The binder, a nanobody, covers a largely helical surface of the GpW protein from Alphaproteobacteria, where methionines and small residues lie among charged side chains.

Target sequence: MADLATLIARRDALEGQMAAGVLTVEHDGKRVTYRNMAEMEAALSRLNRAIASASGTARVYTVRISTTKGL

Starting nanobody: QVQLVESGGGSVQAGGSLRLSCAASGKISSFSVVGWFRQAPGKEREGVAALIVSSRRGYYADSVKGRFTVSLDNAKNTVYLQMNSLKPEDTALYYCAARPRGSYYNSGRGGYAYWGQGTQVTVSA

Structure prediction before any mutation:
């Protein structure tokens, strides 16, 4: 399960290598090499969407749910 | 073509602060990364800081981490480098550079297609 903290750590690792202009990212003992910066940008975009979903999911987790069956 | 213009350089005593500006002729949102580089006489150019434009997050060389901060002002279409606690070792010609979004560039220069002319920073002991 990719929790928010894990997604943020992956994003930080990817962004750090993008900032350095390096196509290889090492994280959690895994090494990923991208073909070019556009592929790194696409991966970053996917991570940011996952982070947004995990943040929104965490807030939704506290929503009370009403059901008519109890009535 | 995109033009980048640095400003804000000057002379300052050790421990002082300066803020560099990088103004772009095109929208900064068209870039994926805006970086700051420096080159002292007789040395190779080195990366100092980089802003990931989509996230507004800054990344820093170890030698400047905690002292320098990169930021974006969308209203002014300008990226800043705030330099605090300056040291004589920070003396250099400072450049901003930008990487366009969607770059297929894989060079050791990190895909920076646009470069400014540089602004001099001199830190006296």
């Amino acid at each position: 399960m990719a929790d928010l903290a894990t997604l943020i750590a992956r994003r930080d690792a990817l962004e750090g290598q993008m900032a350095a202009g390096v196509l290889t990212v090492e994280h959690d003992g895994k090494r990923v090499t991208y073909r070019n910066m556009a592929e790194m940008e696409a991966a970053l975009s996917r991570l940011n969407r996952a982070i947004a979903s995990a943040s929104g999911t965490a807030r939704v987790y506290t929503v009370r749910i009403s059901t008519t069956k109890g009535l | 073509q995109v033009q980048l213009v640095e400003s804000g350089g000057g002379s300052v005593q050790a421990g002082g602060s300066l803020r560099l500006s990088c103004a772009a002729s095109g929208k900064i949102s068209s870039f994926s990364v805006v970086g700051w580089f420096r080159q002292a006489p007789g040395k190779e150019r080195e990366g100092v800081a980089a802003l990931i434009v989509s996230s507004r997050r800054g990344y820093y060389a170890d030698s400047v981490k905690g002292r320098f901060t990169v930021s974006l002002d969308n209203a002014k279409n300008t990226v800043y480098l705030q330099m605090n606690s300056l040291k004589p070792e920070d003396t250099a010609l400072y450049y901003c550079a930008a990487r366009p979004r969607g770059s297929y560039y894989n060079s050791g220069r990190g895909g920076y297609a646009y470069w400014g002319q540089g602004t001099q920073v001199t830190v006296s002991a």

All structures and outcomes here come from prediction, not from measurement. Mutations are always in the binder, and each mutant is compared with the parent sequence, the best design up to that point.

## Mutant 1: Y104F

Y104, in CDR3, rests against target N36 and A38. With phenylalanine there, predicted affinity falls. No reliable pose emerges, so the cost of removing the hydroxyl is unexplained.

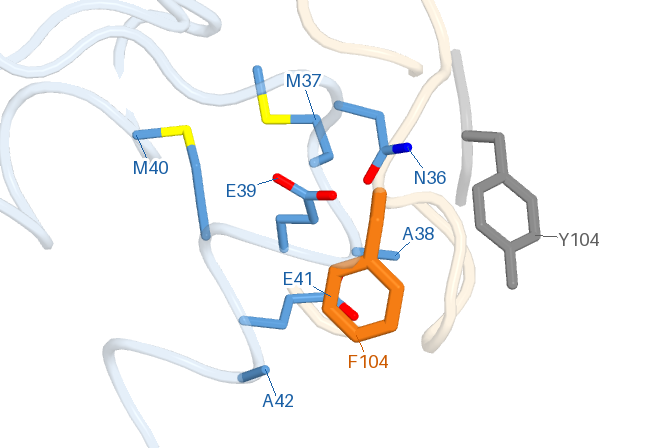
Y104F overlaid on the parent pose, with the old side chain gray, the new one orange and target residues N36 to A42 blue. These views use one predicted model apiece and draw its polar contacts as dashes; a bond that most other predictions lack is treated as absent in the text.

## Mutant 2: S103T

S103, in CDR3, shares a backbone-to-backbone hydrogen bond with target A38. Threonine leaves the prediction essentially level, and serine is kept. A backbone bond may tolerate either side chain, although the mutant's placement is uncertain.

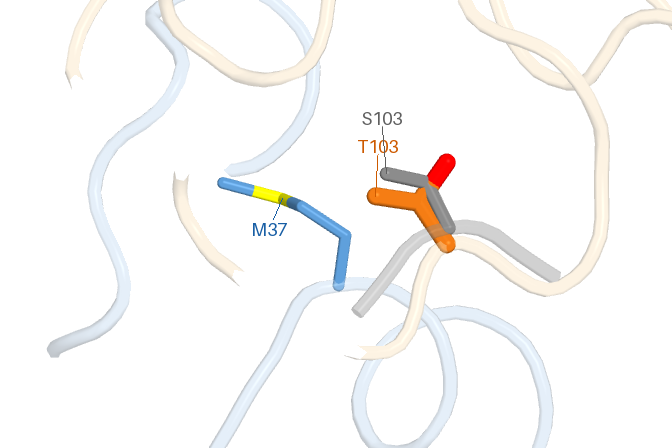
S103T beside target M37.

## Mutant 3: I52D, S103N, G110S

I52, in CDR2, lies against target E15 and A19; in CDR3, S103 bonds to target A38 and G110 grazes target G21. The mutant comes out behind in the prediction, without a dependable pose. Aspartate near E15 may be repelled, but its effect is not isolated.

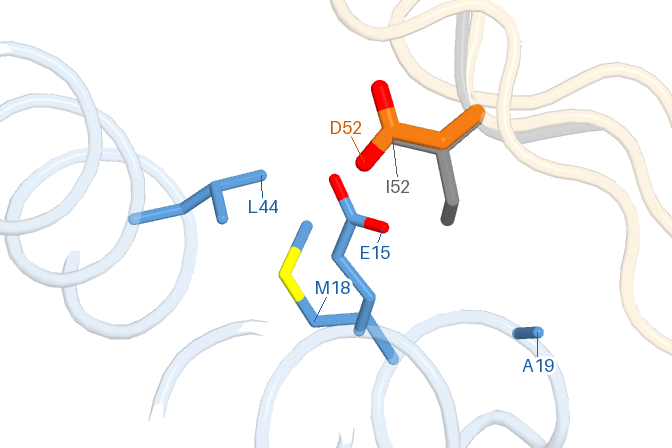
I52D overlaid on the parent pose, near target E15, M18 and A19.

## Mutant 4: R57N, G102P, Y104W

R57, in CDR2, forms a salt bridge with target E15 beside the like-charged target R11. The G102 backbone bonds to target E41, and Y104 meets target N36 and A38. The calculation disfavors the combination and leaves its pose unresolved. Losing the salt bridge, or constraining CDR3 with proline, could be responsible.

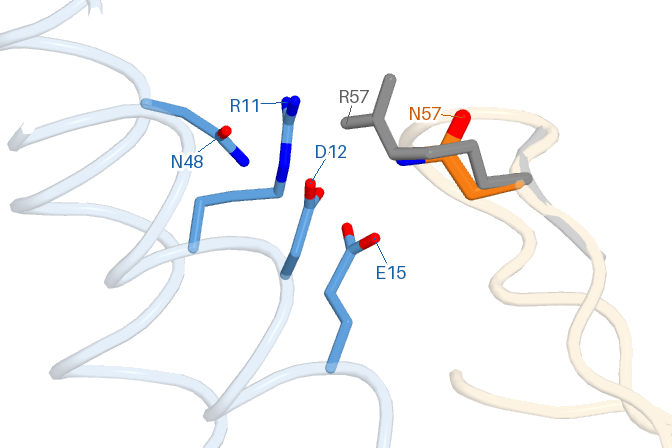
R57N overlaid on the parent pose, near target R11 and E15.

## Mutant 5: S54F, Y104V

S54, in CDR2, just reaches target L44, while Y104 covers target N36 and A38. Predicted affinity rises, and both mutations enter the parent sequence. V104 keeps the N36 contact and F54 only brushes target N48, so the contacts offer little explanation for the gain.

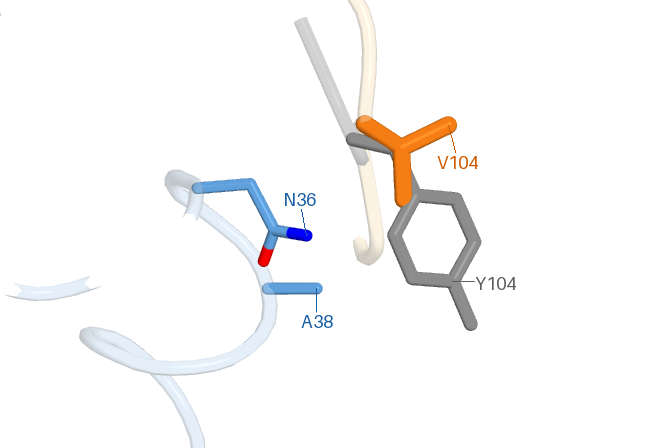
Y104V beside target N36 and A38.

## Mutant 6: S32Y, R57Y

S32, in CDR1, hydrogen-bonds to target E41, and R57 pairs with target E15. Predicted affinity decreases sharply with the two tyrosines, and no trustworthy pose results. The lost charge pair is a plausible cause, though this mutant cannot separate the two mutations.

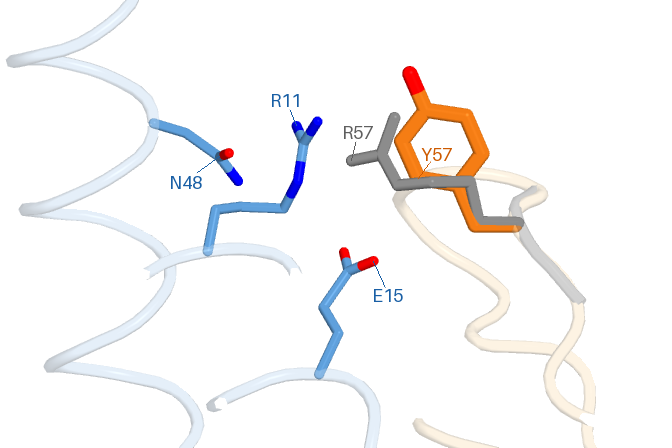
R57Y overlaid on the parent pose, near target R11, E15 and N48.

## Mutant 7: I52Y, Y59A, R99M

In CDR2, I52 and Y59 both contact target E15 and A19; Y59 also covers target G16 and hydrogen-bonds to E15. R99, in CDR3, bonds to the backbone of target M18 and leans on target M37. The mutant comes out far behind in the prediction and cannot be placed reliably. Alanine probably leaves the helix uncovered, and methionine cannot donate arginine's hydrogen bond.

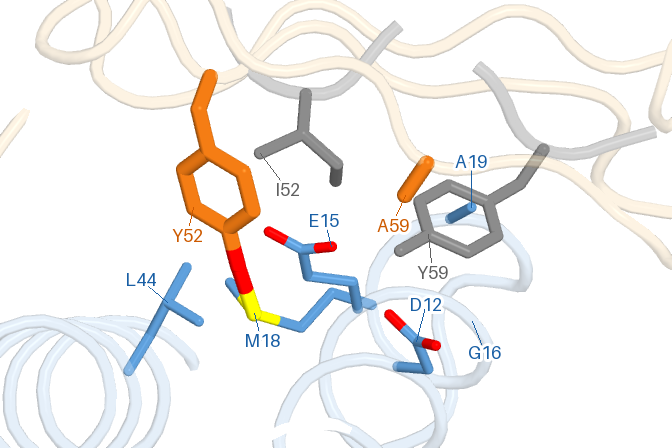
Y59A and I52Y near target E15, G16, M18 and A19.

## Mutant 8: R99Q

Here R99, which touches target M37 and the M18 backbone, changes alone. Predicted affinity increases, and Q99 is carried forward. Its amide preserves the M18 hydrogen bond without the M37 contact, while binder V33 and Y112 gain contacts with target M18 and A19, respectively. A shorter, neutral donor may let these neighbors settle closer.

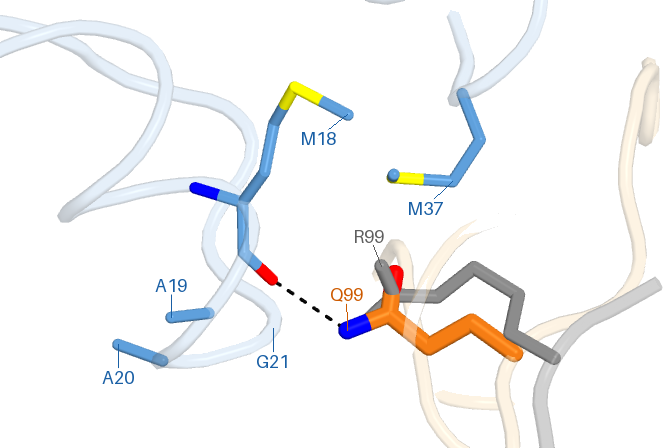
R99Q near target M18, A19 and M37.

## Mutant 9: S32L, A50V, Y59L

S32 bonds to target E41, A50 in CDR2 meets target A19, and Y59 spans target E15, G16 and A19. This set is strongly disfavored by the calculation. With no credible pose, the loss of two hydrogen-bonding hydroxyls and crowding at A19 remain only possible reasons.

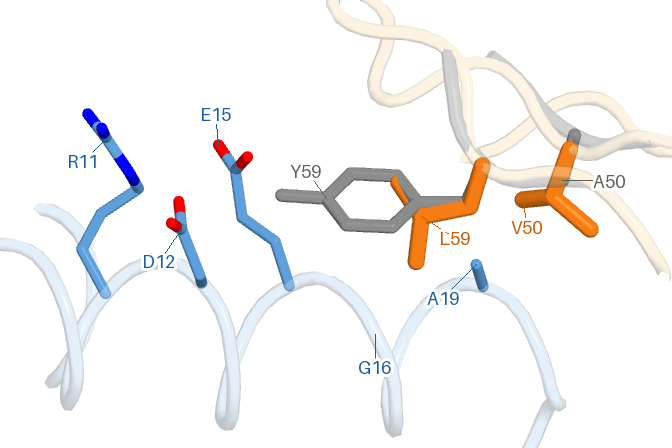
Y59L and A50V overlaid on the parent pose, near target E15, G16 and A19.

## Mutant 10: I52L, Y59I, G110S

I52 and Y59 sit on the target helix around E15 and A19, while G110 skims target G21, L23 and M37. Predicted affinity decreases. In a shifted pose, L52 meets target E15 and M18, I59 meets E15 and A19, and S110 grazes A20 and G21. Hydrogen bonds from binder positions 55, 59 and 102 disappear, which may outweigh new packing on target M37.

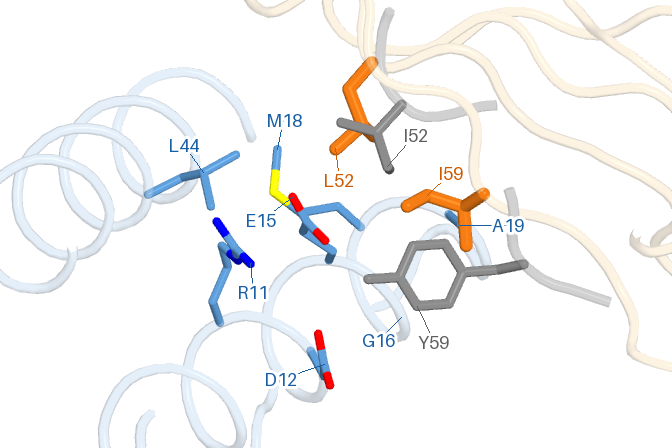
Y59I and I52L near target E15, G16, M18 and A19.

## Mutant 11: S32Y, Y59W, N106D

S32 and Y59 hydrogen-bond to target E41 and E15, respectively, and N106 in CDR3 rests on target L23. The mutant comes out far ahead in the prediction and becomes the parent sequence.

Y32 now lies across target M37, A38 and E41, W59 covers target G16 and A19, and the D106 backbone bonds to target N36. Binder I52 moves from target A19 to M18, and F54 gains target E41 and S45. Broader packing appears to outweigh several lost hydrogen bonds to the two glutamates, although no single mutation can be credited. The presence of Y32 here also points toward R57Y as the liability in mutant 6.

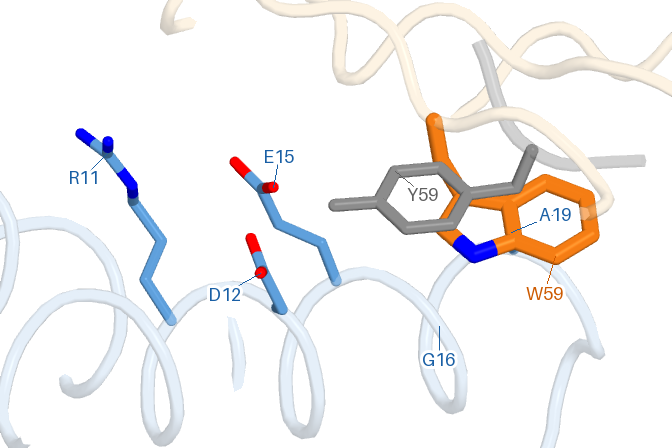
Y59W near target E15, G16 and A19.

## Mutant 12: I52D, F54L, R101N

I52 contacts target M18, F54 spans target E41, L44 and S45, and R101 in CDR3 forms a salt bridge with E41. Predicted affinity falls steeply, leaving no well-defined pose. A charge beside methionine, the missing ring and the broken salt bridge could each contribute.

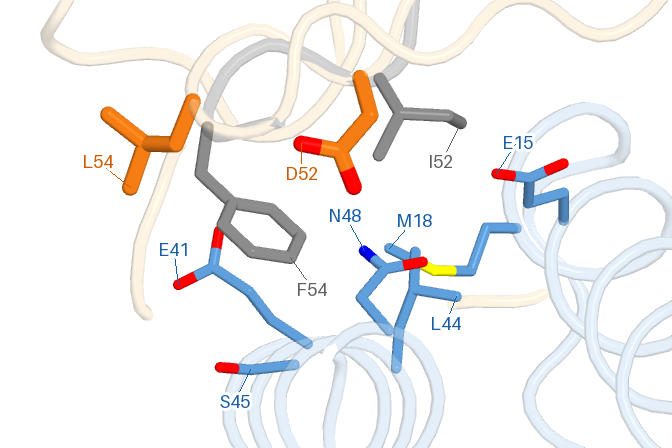
F54L and I52D overlaid on the parent pose, near target M18, E41, L44 and S45.

## Mutant 13: S55P, Q99R, Y105S

S55 in CDR2 and Y105 in CDR3 lightly touch target N48 and M37, respectively, while Q99 bonds to the target M18 backbone. The calculation heavily disfavors this mutant. The binder shifts: P55 meets N48, S105 has no stable contact, and R99 trades the M18 bond for M37 packing and a salt bridge with target E41. That bridge apparently cannot offset the lost bond and reduced packing by binder Y32, V33 and F54.

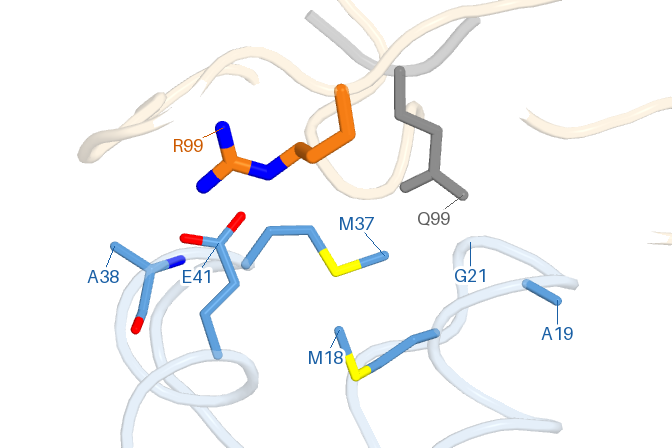
Q99R near target M18, M37 and E41.

## Mutant 14: W59L, Y105D

W59 covers target G16 and A19, and Y105 brushes target M37. The pair comes out behind in the prediction. L59 touches target E15 instead, D105 finds no lasting partner, and binder A50 loses A19. A flat ring probably fits the small glycine and alanine better than branched leucine does.

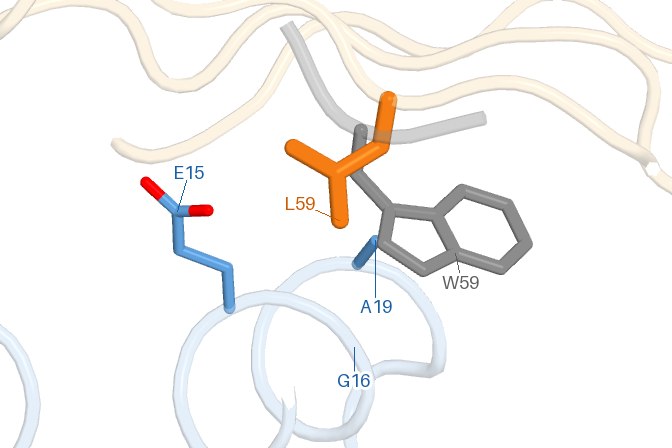
W59L beside target E15, G16 and A19.

## Mutant 15: R57F, G108Q

R57 lies along target R11 and pairs with E15; G108, in CDR3, grazes target L23 and R35. A large decrease in predicted affinity follows. F57 still touches E15, Q108 makes no persistent contact, and the shifted binder loses the V33 and Q99 contacts with target M18. The salt bridge may help hold the binder in register.

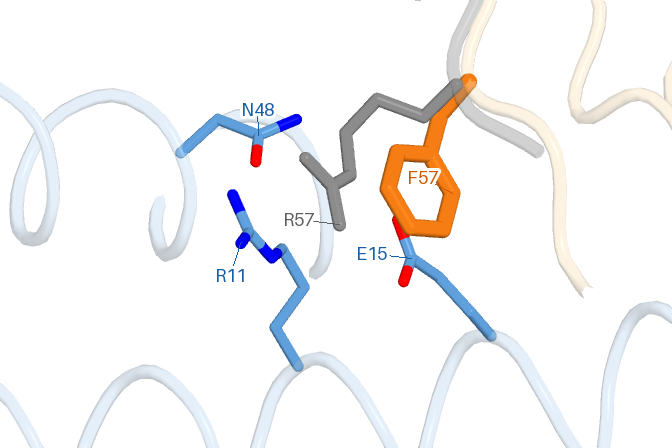
R57F near target R11, E15 and N48.

## Mutant 16: R101L, Y112R

In CDR3, R101 pairs with target E41, while Y112 rests on target A19 and hydrogen-bonds to its backbone. Predicted affinity falls sharply, and the pose is indeterminate. Leucine cannot form the salt bridge, and arginine may replace the tyrosine ring poorly.

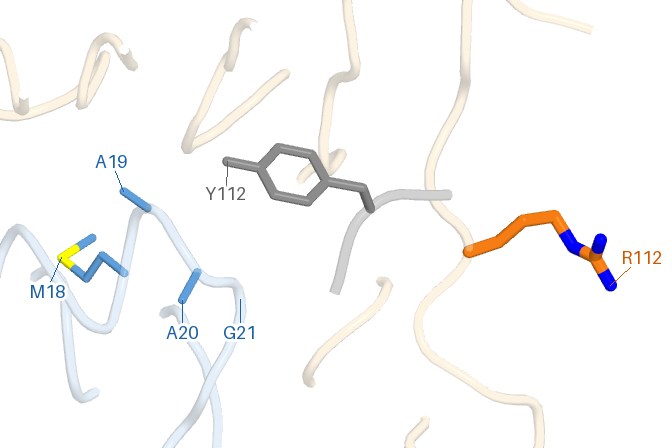
Y112R overlaid on the parent pose, near target M18 to G21.

## Mutant 17: R109K

R109, in CDR3, has no consistent contact with the target. Predicted affinity is about the same with lysine, so the parent sequence stands. K109 is equally unengaged, which likely explains the indifference to this conservative swap.

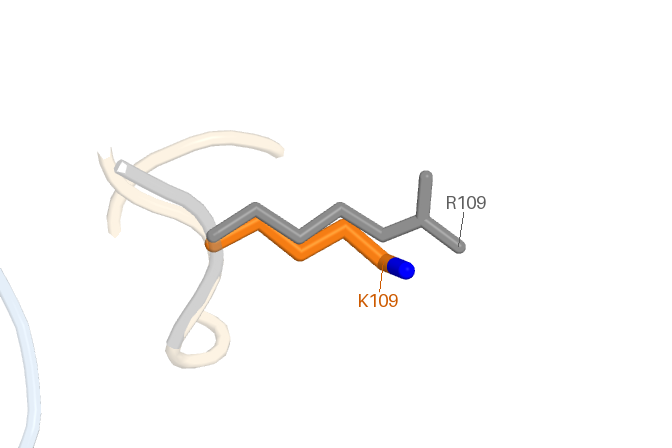
R109K, with no target residue near enough to draw.

## Mutant 18: R57I, G111N, Y112W

R57 pairs with target E15, the G111 backbone in CDR3 bonds to that of target G21, and Y112 bonds to the target A19 backbone. The mutant finishes far behind in the prediction, with no reliable pose. Removing the charge and the hydroxyl may both hurt, and asparagine may distort the loop.

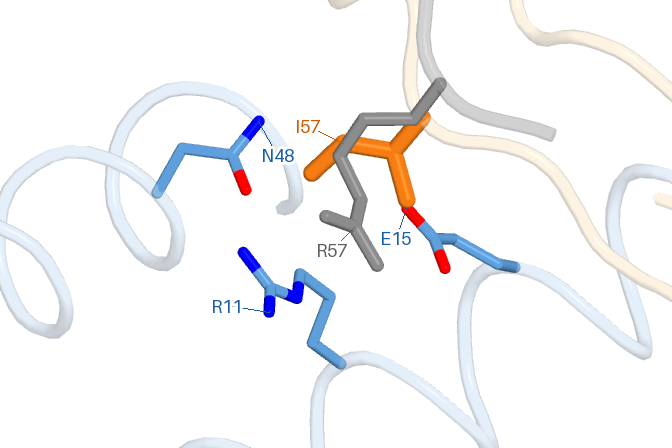
R57I overlaid on the parent pose, near target R11, E15 and N48.

## What the target wants from a binder

The best design is mutant 11, which carries S32Y, S54F, Y59W, R99Q, Y104V and N106D. It comes out far ahead of the start in the prediction, and its interface is modelled with moderate confidence.

Final sequence: QVQLVESGGGSVQAGGSLRLSCAASGKISSFYVVGWFRQAPGKEREGVAALIVFSRRGWYADSVKGRFTVSLDNAKNTVYLQMNSLKPEDTALYYCAAQPRGSVYDSGRGGYAYWGQGTQVTVSA

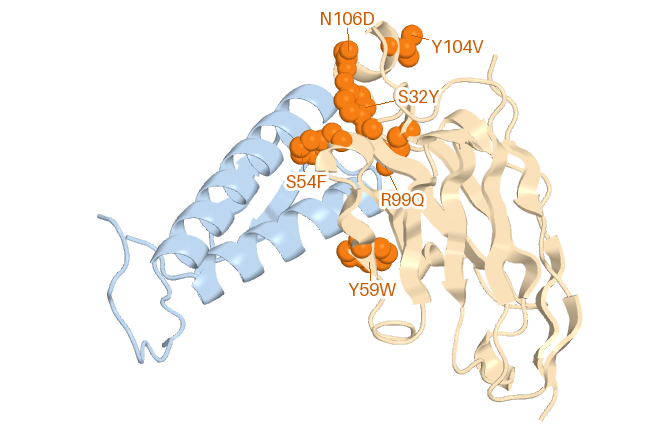
The whole final complex, with the target pale blue, the binder pale orange and side chains that differ from the start as orange spheres.

The predictions favor aromatic packing on both target helices: binder W59 over G16 and A19, Y32 over M37, A38 and E41, and F54 over E41, L44 and S45. Nonpolar binder V33, I52 and A50 fill in around target M18 and A19, while arginines at 57 and 101 pair with target E15 and E41. Binder Q99, Y112 and G111 hydrogen-bond to the target backbone at M18, A19 and G21, and the D106 backbone reaches target N36.

The calculation disfavors mutants that remove either arginine, put aspartate at 52, take the ring from 59 or replace Y112. These preferences are inferred from combined mutations; only the predicted advantage of glutamine over arginine at 99 is a gain shown in isolation.